# Mutating a minibinder against a conserved Sulfolobus acidocaldarius protein

The target is a conserved protein from Sulfolobus acidocaldarius, or possibly one domain of it.

Target sequence: MSIDKDFLLIQDMILAKTSIEKALLHVNSRNEKTVYSWVQRELSGFFRKYSKNKDLANDIIKIQECISKEDYICLKQQLLSTKKKIEDQIDLLYKSMYRRAS

Starting binder sequence: QSAGEAARNRRFIKAMIEMAIEKAPKDDPNIPELERIVREIDRRPDKPITKDEAREWIRALQPFADQGNWDAFVAIMFLKKVLE

A model of the two together, with the target as the first chain:
Amino acid sequence: MSIDKDFLLIQDMILAKTSIEKALLHVNSRNEKTVYSWVQRELSGFFRKYSKNKDLANDIIKIQECISKEDYICLKQQLLSTKKKIEDQIDLLYKSMYRRAS
Amino acid sequence: QSAGEAARNRRFIKAMIEMAIEKAPKDDPNIPELERIVREIDRRPDKPITKDEAREWIRALQPFADQGNWDAFVAIMFLKKVLE
Repeated sequence: MSIDKDFLLIQDMILAKTSIEKALLHVNSRNEKTVYSWVQRELSGFFRKYSKNKDLANDIIKIQECISKEDYICLKQQLLSTKKKIEDQIDLLYKSMYRRAS
Repeated sequence: QSAGEAARNRRFIKAMIEMAIEKAPKDDPNIPELERIVREIDRRPDKPITKDEAREWIRALQPFADQGNWDAFVAIMFLKKVLE
């Protein structure tokens, strides 16, 4: 099966969104003492994959800073912000794919 | 296709179907067929998507795409690539 680059990128972005959503579940379900290790573990693959991505590198740095400082509100706000950015990128990719298909 | 690629493709399609269900009206009569497909994916998470499955899943997704559900539309576009 051949998959063109657009589908690989969308696949990556959808799975990245899923990783952020799982991290947010930890934020909403774990106590403040343990949440940071759970989020770090959940996002370790996302951090490695996107650390040099121009659109997400700064968001990753901010998430890691919130974890390091054990700042719960910072972490939750930054995860939501990163999720929104990924959703916006998915929407742009959807529109691009539709324009090519039509 | 490697087992890793097959698993990634099934995880991707599962995520798209779940998002389509999430955005659909709660009482949409076409939801049960999508839920059945999600359960089938969970039973075989690392198998390549077959052409028969791709055709079947496109038919199940089409009512959602027809009503403007973008997640269903993109899932269909991906499954059509499987048929190529």

All structures and changes in binding described here are computed, not measured.

## Candidate 1

The binder's Met77, in helix 4, lies against the target's Phe7 and Met97. What does M77F do?

The candidate is expected to bind about as well as the starting design, which remains the baseline. Phe77 meets the target's Tyr94 instead, while binder Trp70 and Val74 lose it. In helix 1, binder Arg8 and Glu18 gain salt bridges to target Asp12 and Lys22, and Met19 reaches target Thr18. The gains and losses may cancel.

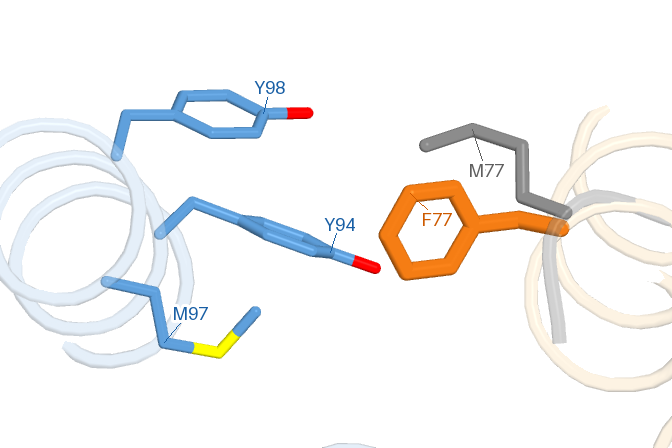
M77F near target Tyr94, Met97 and Tyr98, with the old binder laid onto the new pose (old side chain gray, new orange, target residues blue). Here and below, any dashes link polar atoms that lie close in one sampled model; the discussion ignores those that don't recur across predictions.

## Candidate 2

The binder's Gln1, in a loop, grazes target Met1, and its Phe12, in helix 1, rests on target Gln11 and Ile14. How do Q1R and F12Y fare together?

This candidate is expected to be a much weaker binder. It has no reliable placement on the target, so contacts cannot show which mutation is responsible.

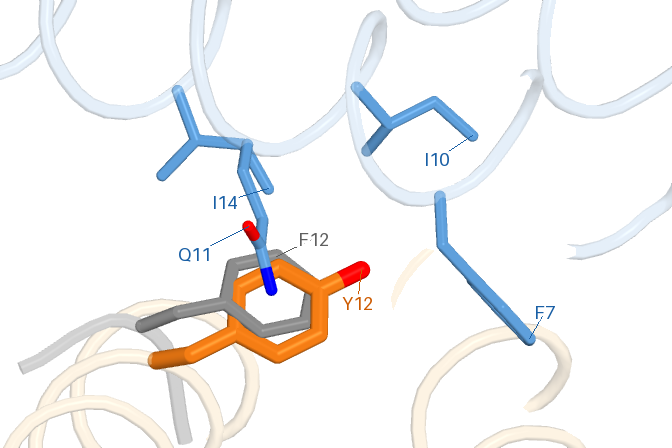
F12Y with target Phe7, Ile10, Gln11 and Ile14.

## Candidate 3

In helix 1, binder Asn9 hydrogen-bonds to target Gln11, which binder Phe12 also touches. What follows from N9T with F12Y?

A much weaker binder is expected, again with an uncertain pose. The shorter threonine might not reach Gln11, but its effect cannot be separated from the tyrosine's.

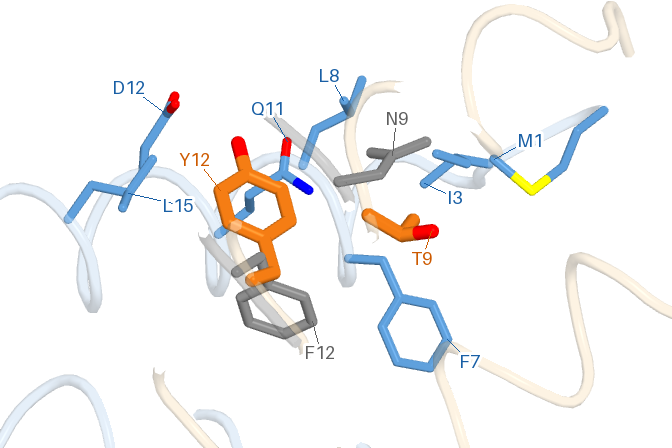
F12Y and N9T, laid onto the earlier design's pose, with target Phe7, Leu8, Gln11, Asp12 and Leu15.

## Candidate 4

In helix 4, binder Phe73 has no consistent contact with the target, while Val82 touches target Met1. What is the effect of F73Y and V82I?

Expected binding is essentially unchanged, so the baseline stays. Tyr73 meets the target's Tyr98 and binder Met16 reaches target Tyr94, but Ile82 loses Met1. One patch of contact seems to be traded for another.

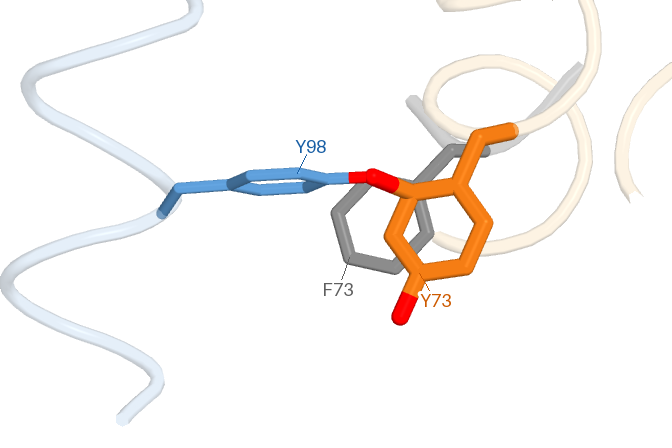
F73Y with target Tyr98.

## Candidate 5

Binder Asn9 hydrogen-bonds to target Gln11, and binder Met16, further along helix 1, leans on target Ile14. What happens with N9R and M16A?

The pair is expected to make a much weaker binder, and its position on the target is unresolved. Arginine is far longer than asparagine, and alanine offers little surface to cover Ile14; either could be costly.

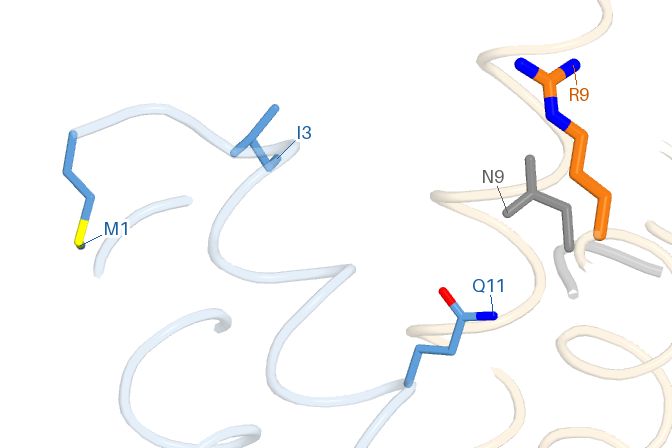
N9R with target Met1, Ile3 and Gln11.

## Candidate 6

What does F12Y do alone, at the binder position that rests on target Gln11 and Ile14?

It is expected to give a weaker binder, with no dependable pose. The added hydroxyl may be hard to accommodate beside a nonpolar side chain such as Ile14. The larger losses in candidates 2 and 3 suggest that their other mutations added to the cost.

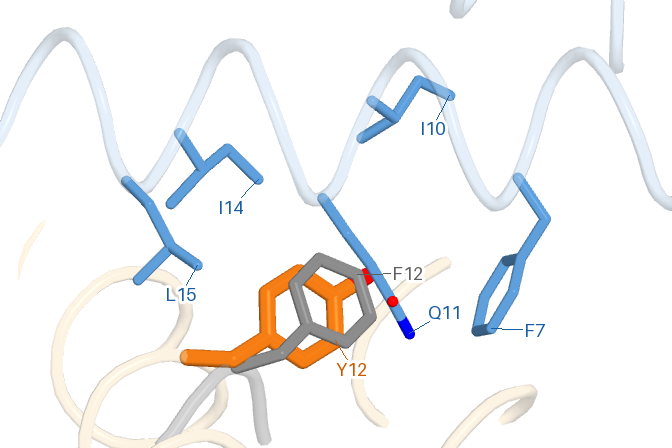
F12Y with target Phe7, Ile10, Gln11, Ile14 and Leu15.

## Candidate 7

In helix 4, binder Trp70 lies against target Tyr94 and Tyr98, and binder Met77 against target Phe7 and Met97. How does W70V combine with M77F?

The candidate is expected to be neither a stronger nor a weaker binder, and is not kept. Val70 retains Tyr94 but loses Tyr98, while Phe77 sits against target Ile3 and Phe7. Tryptophan's large ring therefore seems dispensable, at least in this pairing.

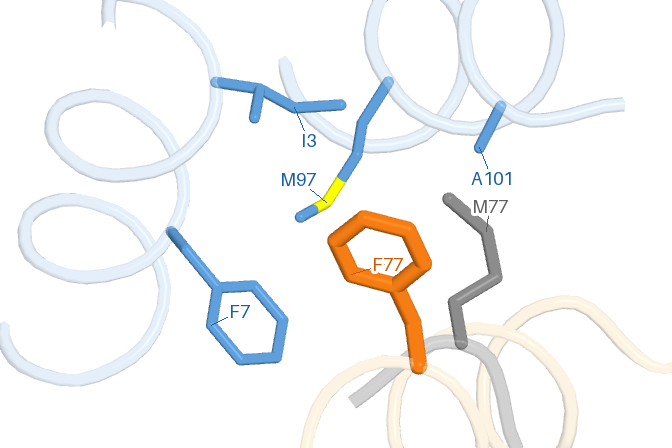
M77F with target Ile3, Phe7, Met97 and Ala101.

## Candidate 8

The binder's Asp71, in helix 4, hydrogen-bonds to the target's Tyr94. What comes of D71A?

The expectation is a weaker binder, whose placement is uncertain. Alanine's side chain cannot accept a hydrogen bond from a tyrosine hydroxyl, so the mutation probably removes a polar anchor.

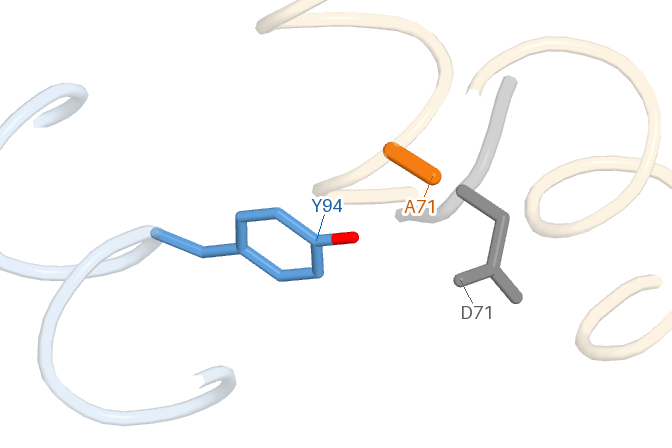
D71A with target Tyr94.

## Candidate 9

Binder Trp70 contacts the target's Tyr94 and Tyr98. How does W70M fare?

This candidate is expected to be a much stronger binder and becomes the baseline. Met70 keeps both tyrosines, binder Met16 gains target Tyr94, and binder Phe73 and Met77 reach target Ala101. Methionine is slimmer and more flexible than tryptophan, yet longer than valine. It may let helix 4 settle more snugly without giving up Tyr98.

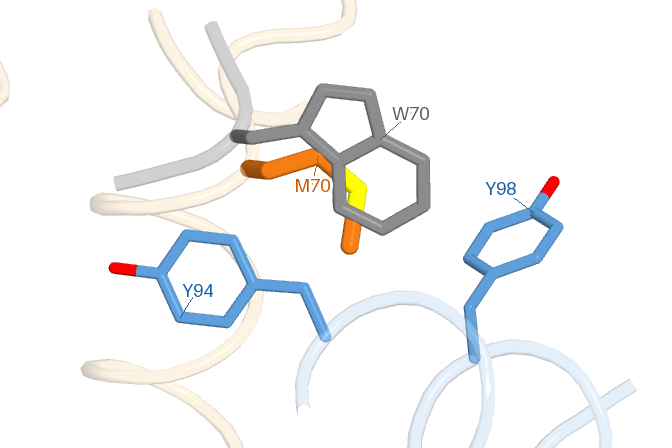
W70M with target Tyr94 and Tyr98.

## Candidate 10

In the new baseline, binder Asp71 both hydrogen-bonds to and rests against target Tyr94, while Met77 touches target Ile3, Phe7 and Ala101. What do D71N and M77F do?

Together they are expected to yield a much weaker binder, with no trustworthy pose. M77F was tolerated earlier, so suspicion falls on D71N, whose neutral amide is a poorer acceptor than a carboxylate. However, Phe77 might also fit differently now that Met70 is present.

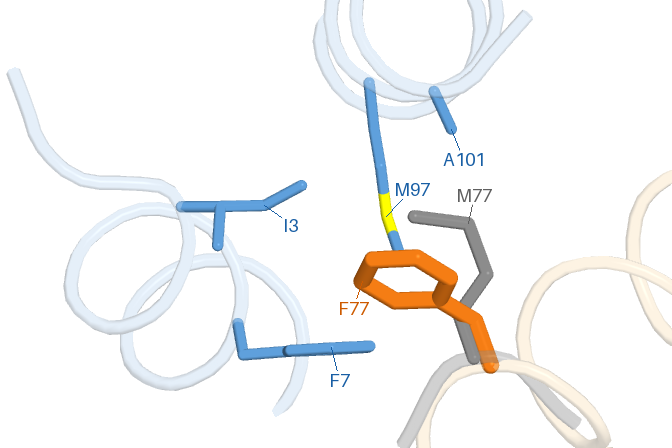
M77F with target Ile3, Phe7, Met97 and Ala101.

## Candidate 11

The binder's Met16, in helix 1, now touches the target's Ile14 and Tyr94. What is the result of M16I?

A stronger binder is expected, and Ile16 joins Met70 in the baseline. It keeps Ile14 but loses Tyr94, so the contacts do not explain the gain. Possibly the more rigid isoleucine covers Ile14 while sacrificing less freedom of motion.

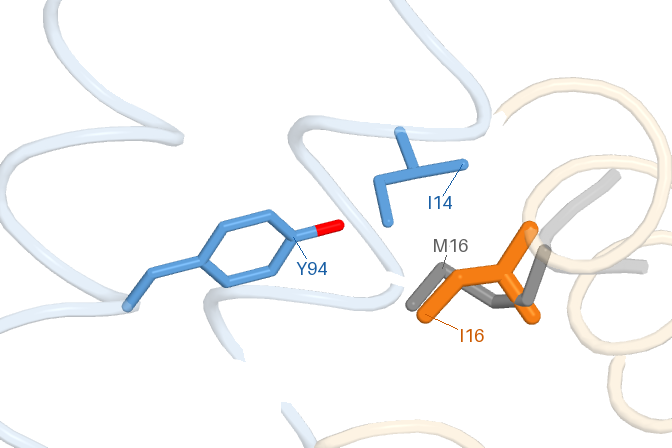
M16I with target Ile14 and Tyr94.

## Candidate 12

Binder Asp28 sits in a loop without lasting target contact, and binder Phe78, in helix 4, lies against target Phe7. What happens with D28N and F78W?

The candidate is expected to be a stronger binder, and both mutations enter the baseline. Asn28 still makes no consistent contact, and Trp78 still meets Phe7. The broader ring may cover Phe7 better, but removing the loop's negative charge could also matter, and neither mutation is tried alone.

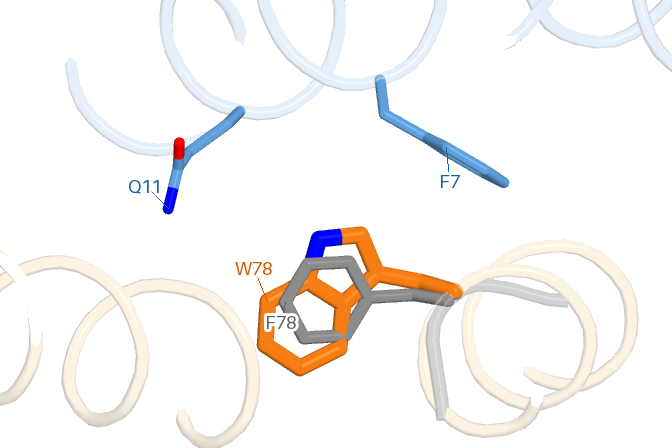
F78W with target Phe7 and Gln11.

## Candidate 13

Binder Asp71 holds target Tyr94 through a hydrogen bond and packing, and binder Trp78 rests on target Phe7. How do D71N and W78L fare?

They are expected to produce a much weaker binder that cannot be placed with confidence. Losing the carboxylate could loosen the hold on Tyr94, and losing the aromatic ring could leave Phe7 less covered. Their shares are unknown.

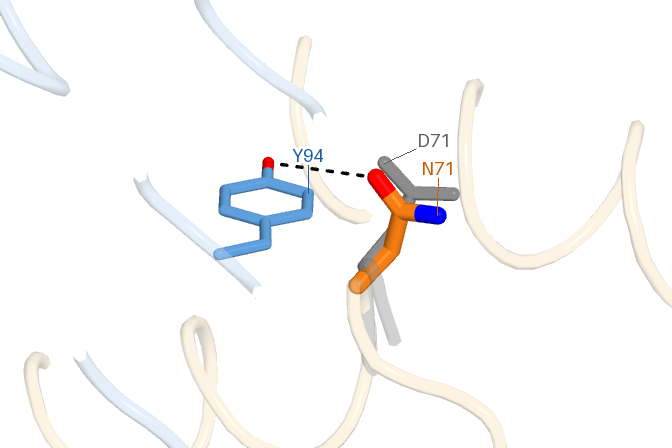
D71N with target Tyr94.

## Candidate 14

What does D71E do at the binder position that hydrogen-bonds to and lies against target Tyr94?

The result is expected to be a much weaker binder. Glu71 keeps both interactions, so the contacts offer no explanation. Its extra methylene may strain the geometry or cost more to hold still. Taken with the alanine and asparagine candidates, this suggests that both charge and short reach matter here.

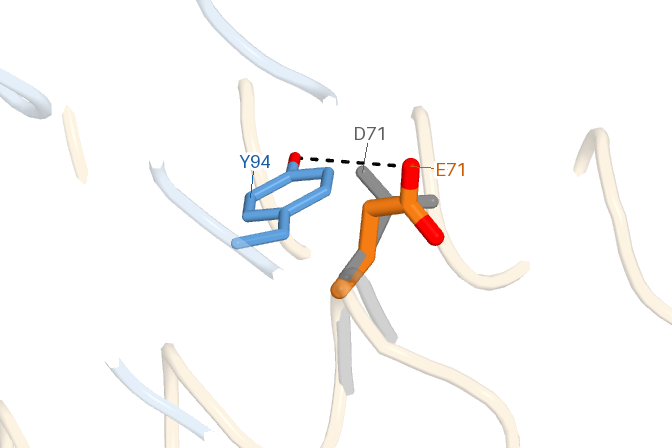
D71E with target Tyr94.

## Candidate 15

In the current baseline, binder Phe12 nestles against target Ile10, Gln11 and Ile14. What does F12Y do in this setting?

This candidate is expected to be a weaker binder. Tyr12 keeps Gln11 and Ile14 but loses Ile10, and binder Asn9 loses its hydrogen bond to Gln11. Binder Val74 picks up target Ile10 and Met77 picks up target Met97, apparently without compensating. The hydroxyl may push the ring from its nonpolar seat, consistent with the earlier F12Y candidates.

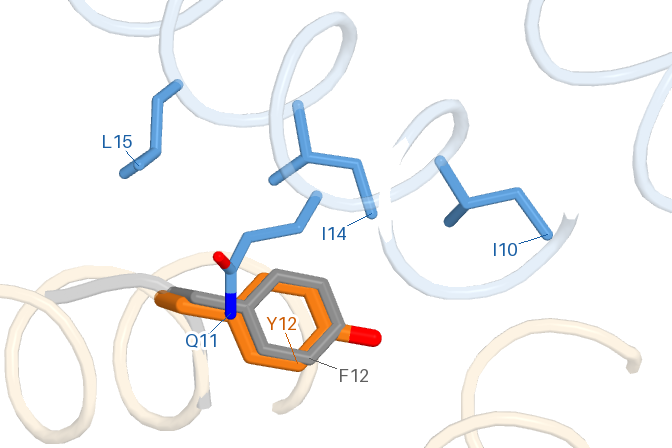
F12Y with target Ile10, Gln11, Ile14 and Leu15.

## Candidate 16

Binder Arg11, in helix 1, only brushes target Leu15, while binder Met77 contacts target Ile3, Phe7 and Ala101. What follows from R11L with M77W?

A much weaker binder is expected, so the baseline stands. Leu11 lies against target Leu15 and Thr18, binder Met19 reaches target Ile90, and Trp77 keeps Ile3 and Phe7 while exchanging Ala101 for Met97. These contacts do not account for the loss. Tryptophan may be too bulky here, or the arginine may have been useful.

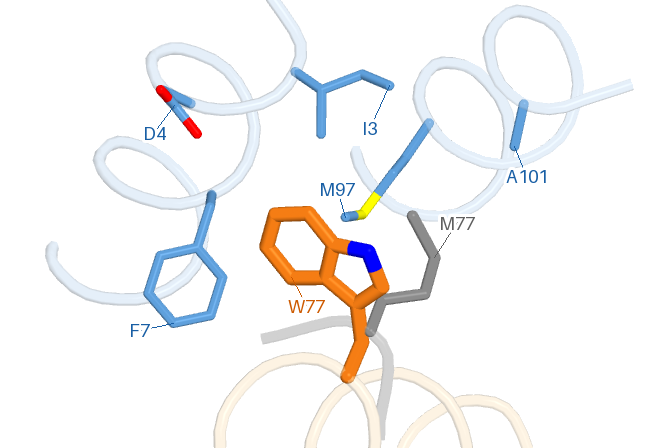
M77W with target Ile3, Asp4, Phe7, Met97 and Ala101.

## The final design

The best design is candidate 12, carrying W70M, M16I, D28N and F78W. It is expected to be a much stronger binder than the starting design, and its interface is predicted with confidence.

Final sequence: QSAGEAARNRRFIKAIIEMAIEKAPKDNPNIPELERIVREIDRRPDKPITKDEAREWIRALQPFADQGNMDAFVAIMWLKKVLE

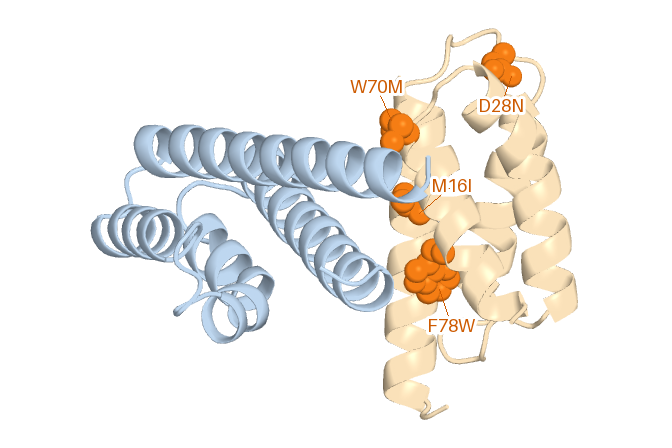
The final complex, with the target pale blue, the binder pale orange and side chains that differ from the start as orange spheres.

## What this target wants

The predictions favor a largely nonpolar face, formed by binder helices 1 and 4, with a few well-placed polar groups. In helix 1, they favor Phe12 against target Ile10, Gln11 and Ile14, and the branched Ile16 against Ile14. Binder Asn9 hydrogen-bonds to target Gln11, Arg8 lies along target Gln11 and Leu15, and Met19 adds cover for Ile14.

In helix 4, they favor flexible Met70 against target Tyr94 and Tyr98, beside the short carboxylate of Asp71 bonded to Tyr94. Binder Phe73, Val74 and Met77 extend the nonpolar surface over target residues including Met97 and Ala101. Target Phe7 is covered by binder Met77, an aromatic ring at 78 (tryptophan in the best design) and Lys81, which also forms a salt bridge with target Asp4.

The predictions argue against tyrosine at binder position 12 and against replacing Asp71, even with glutamate. Thr9, Arg9, Leu11, Ala16, Trp77 and Leu78 also warrant caution, although each appears only alongside another mutation. Additional contacts alone do not assure stronger predicted binding; the fit of each side chain seems to matter more.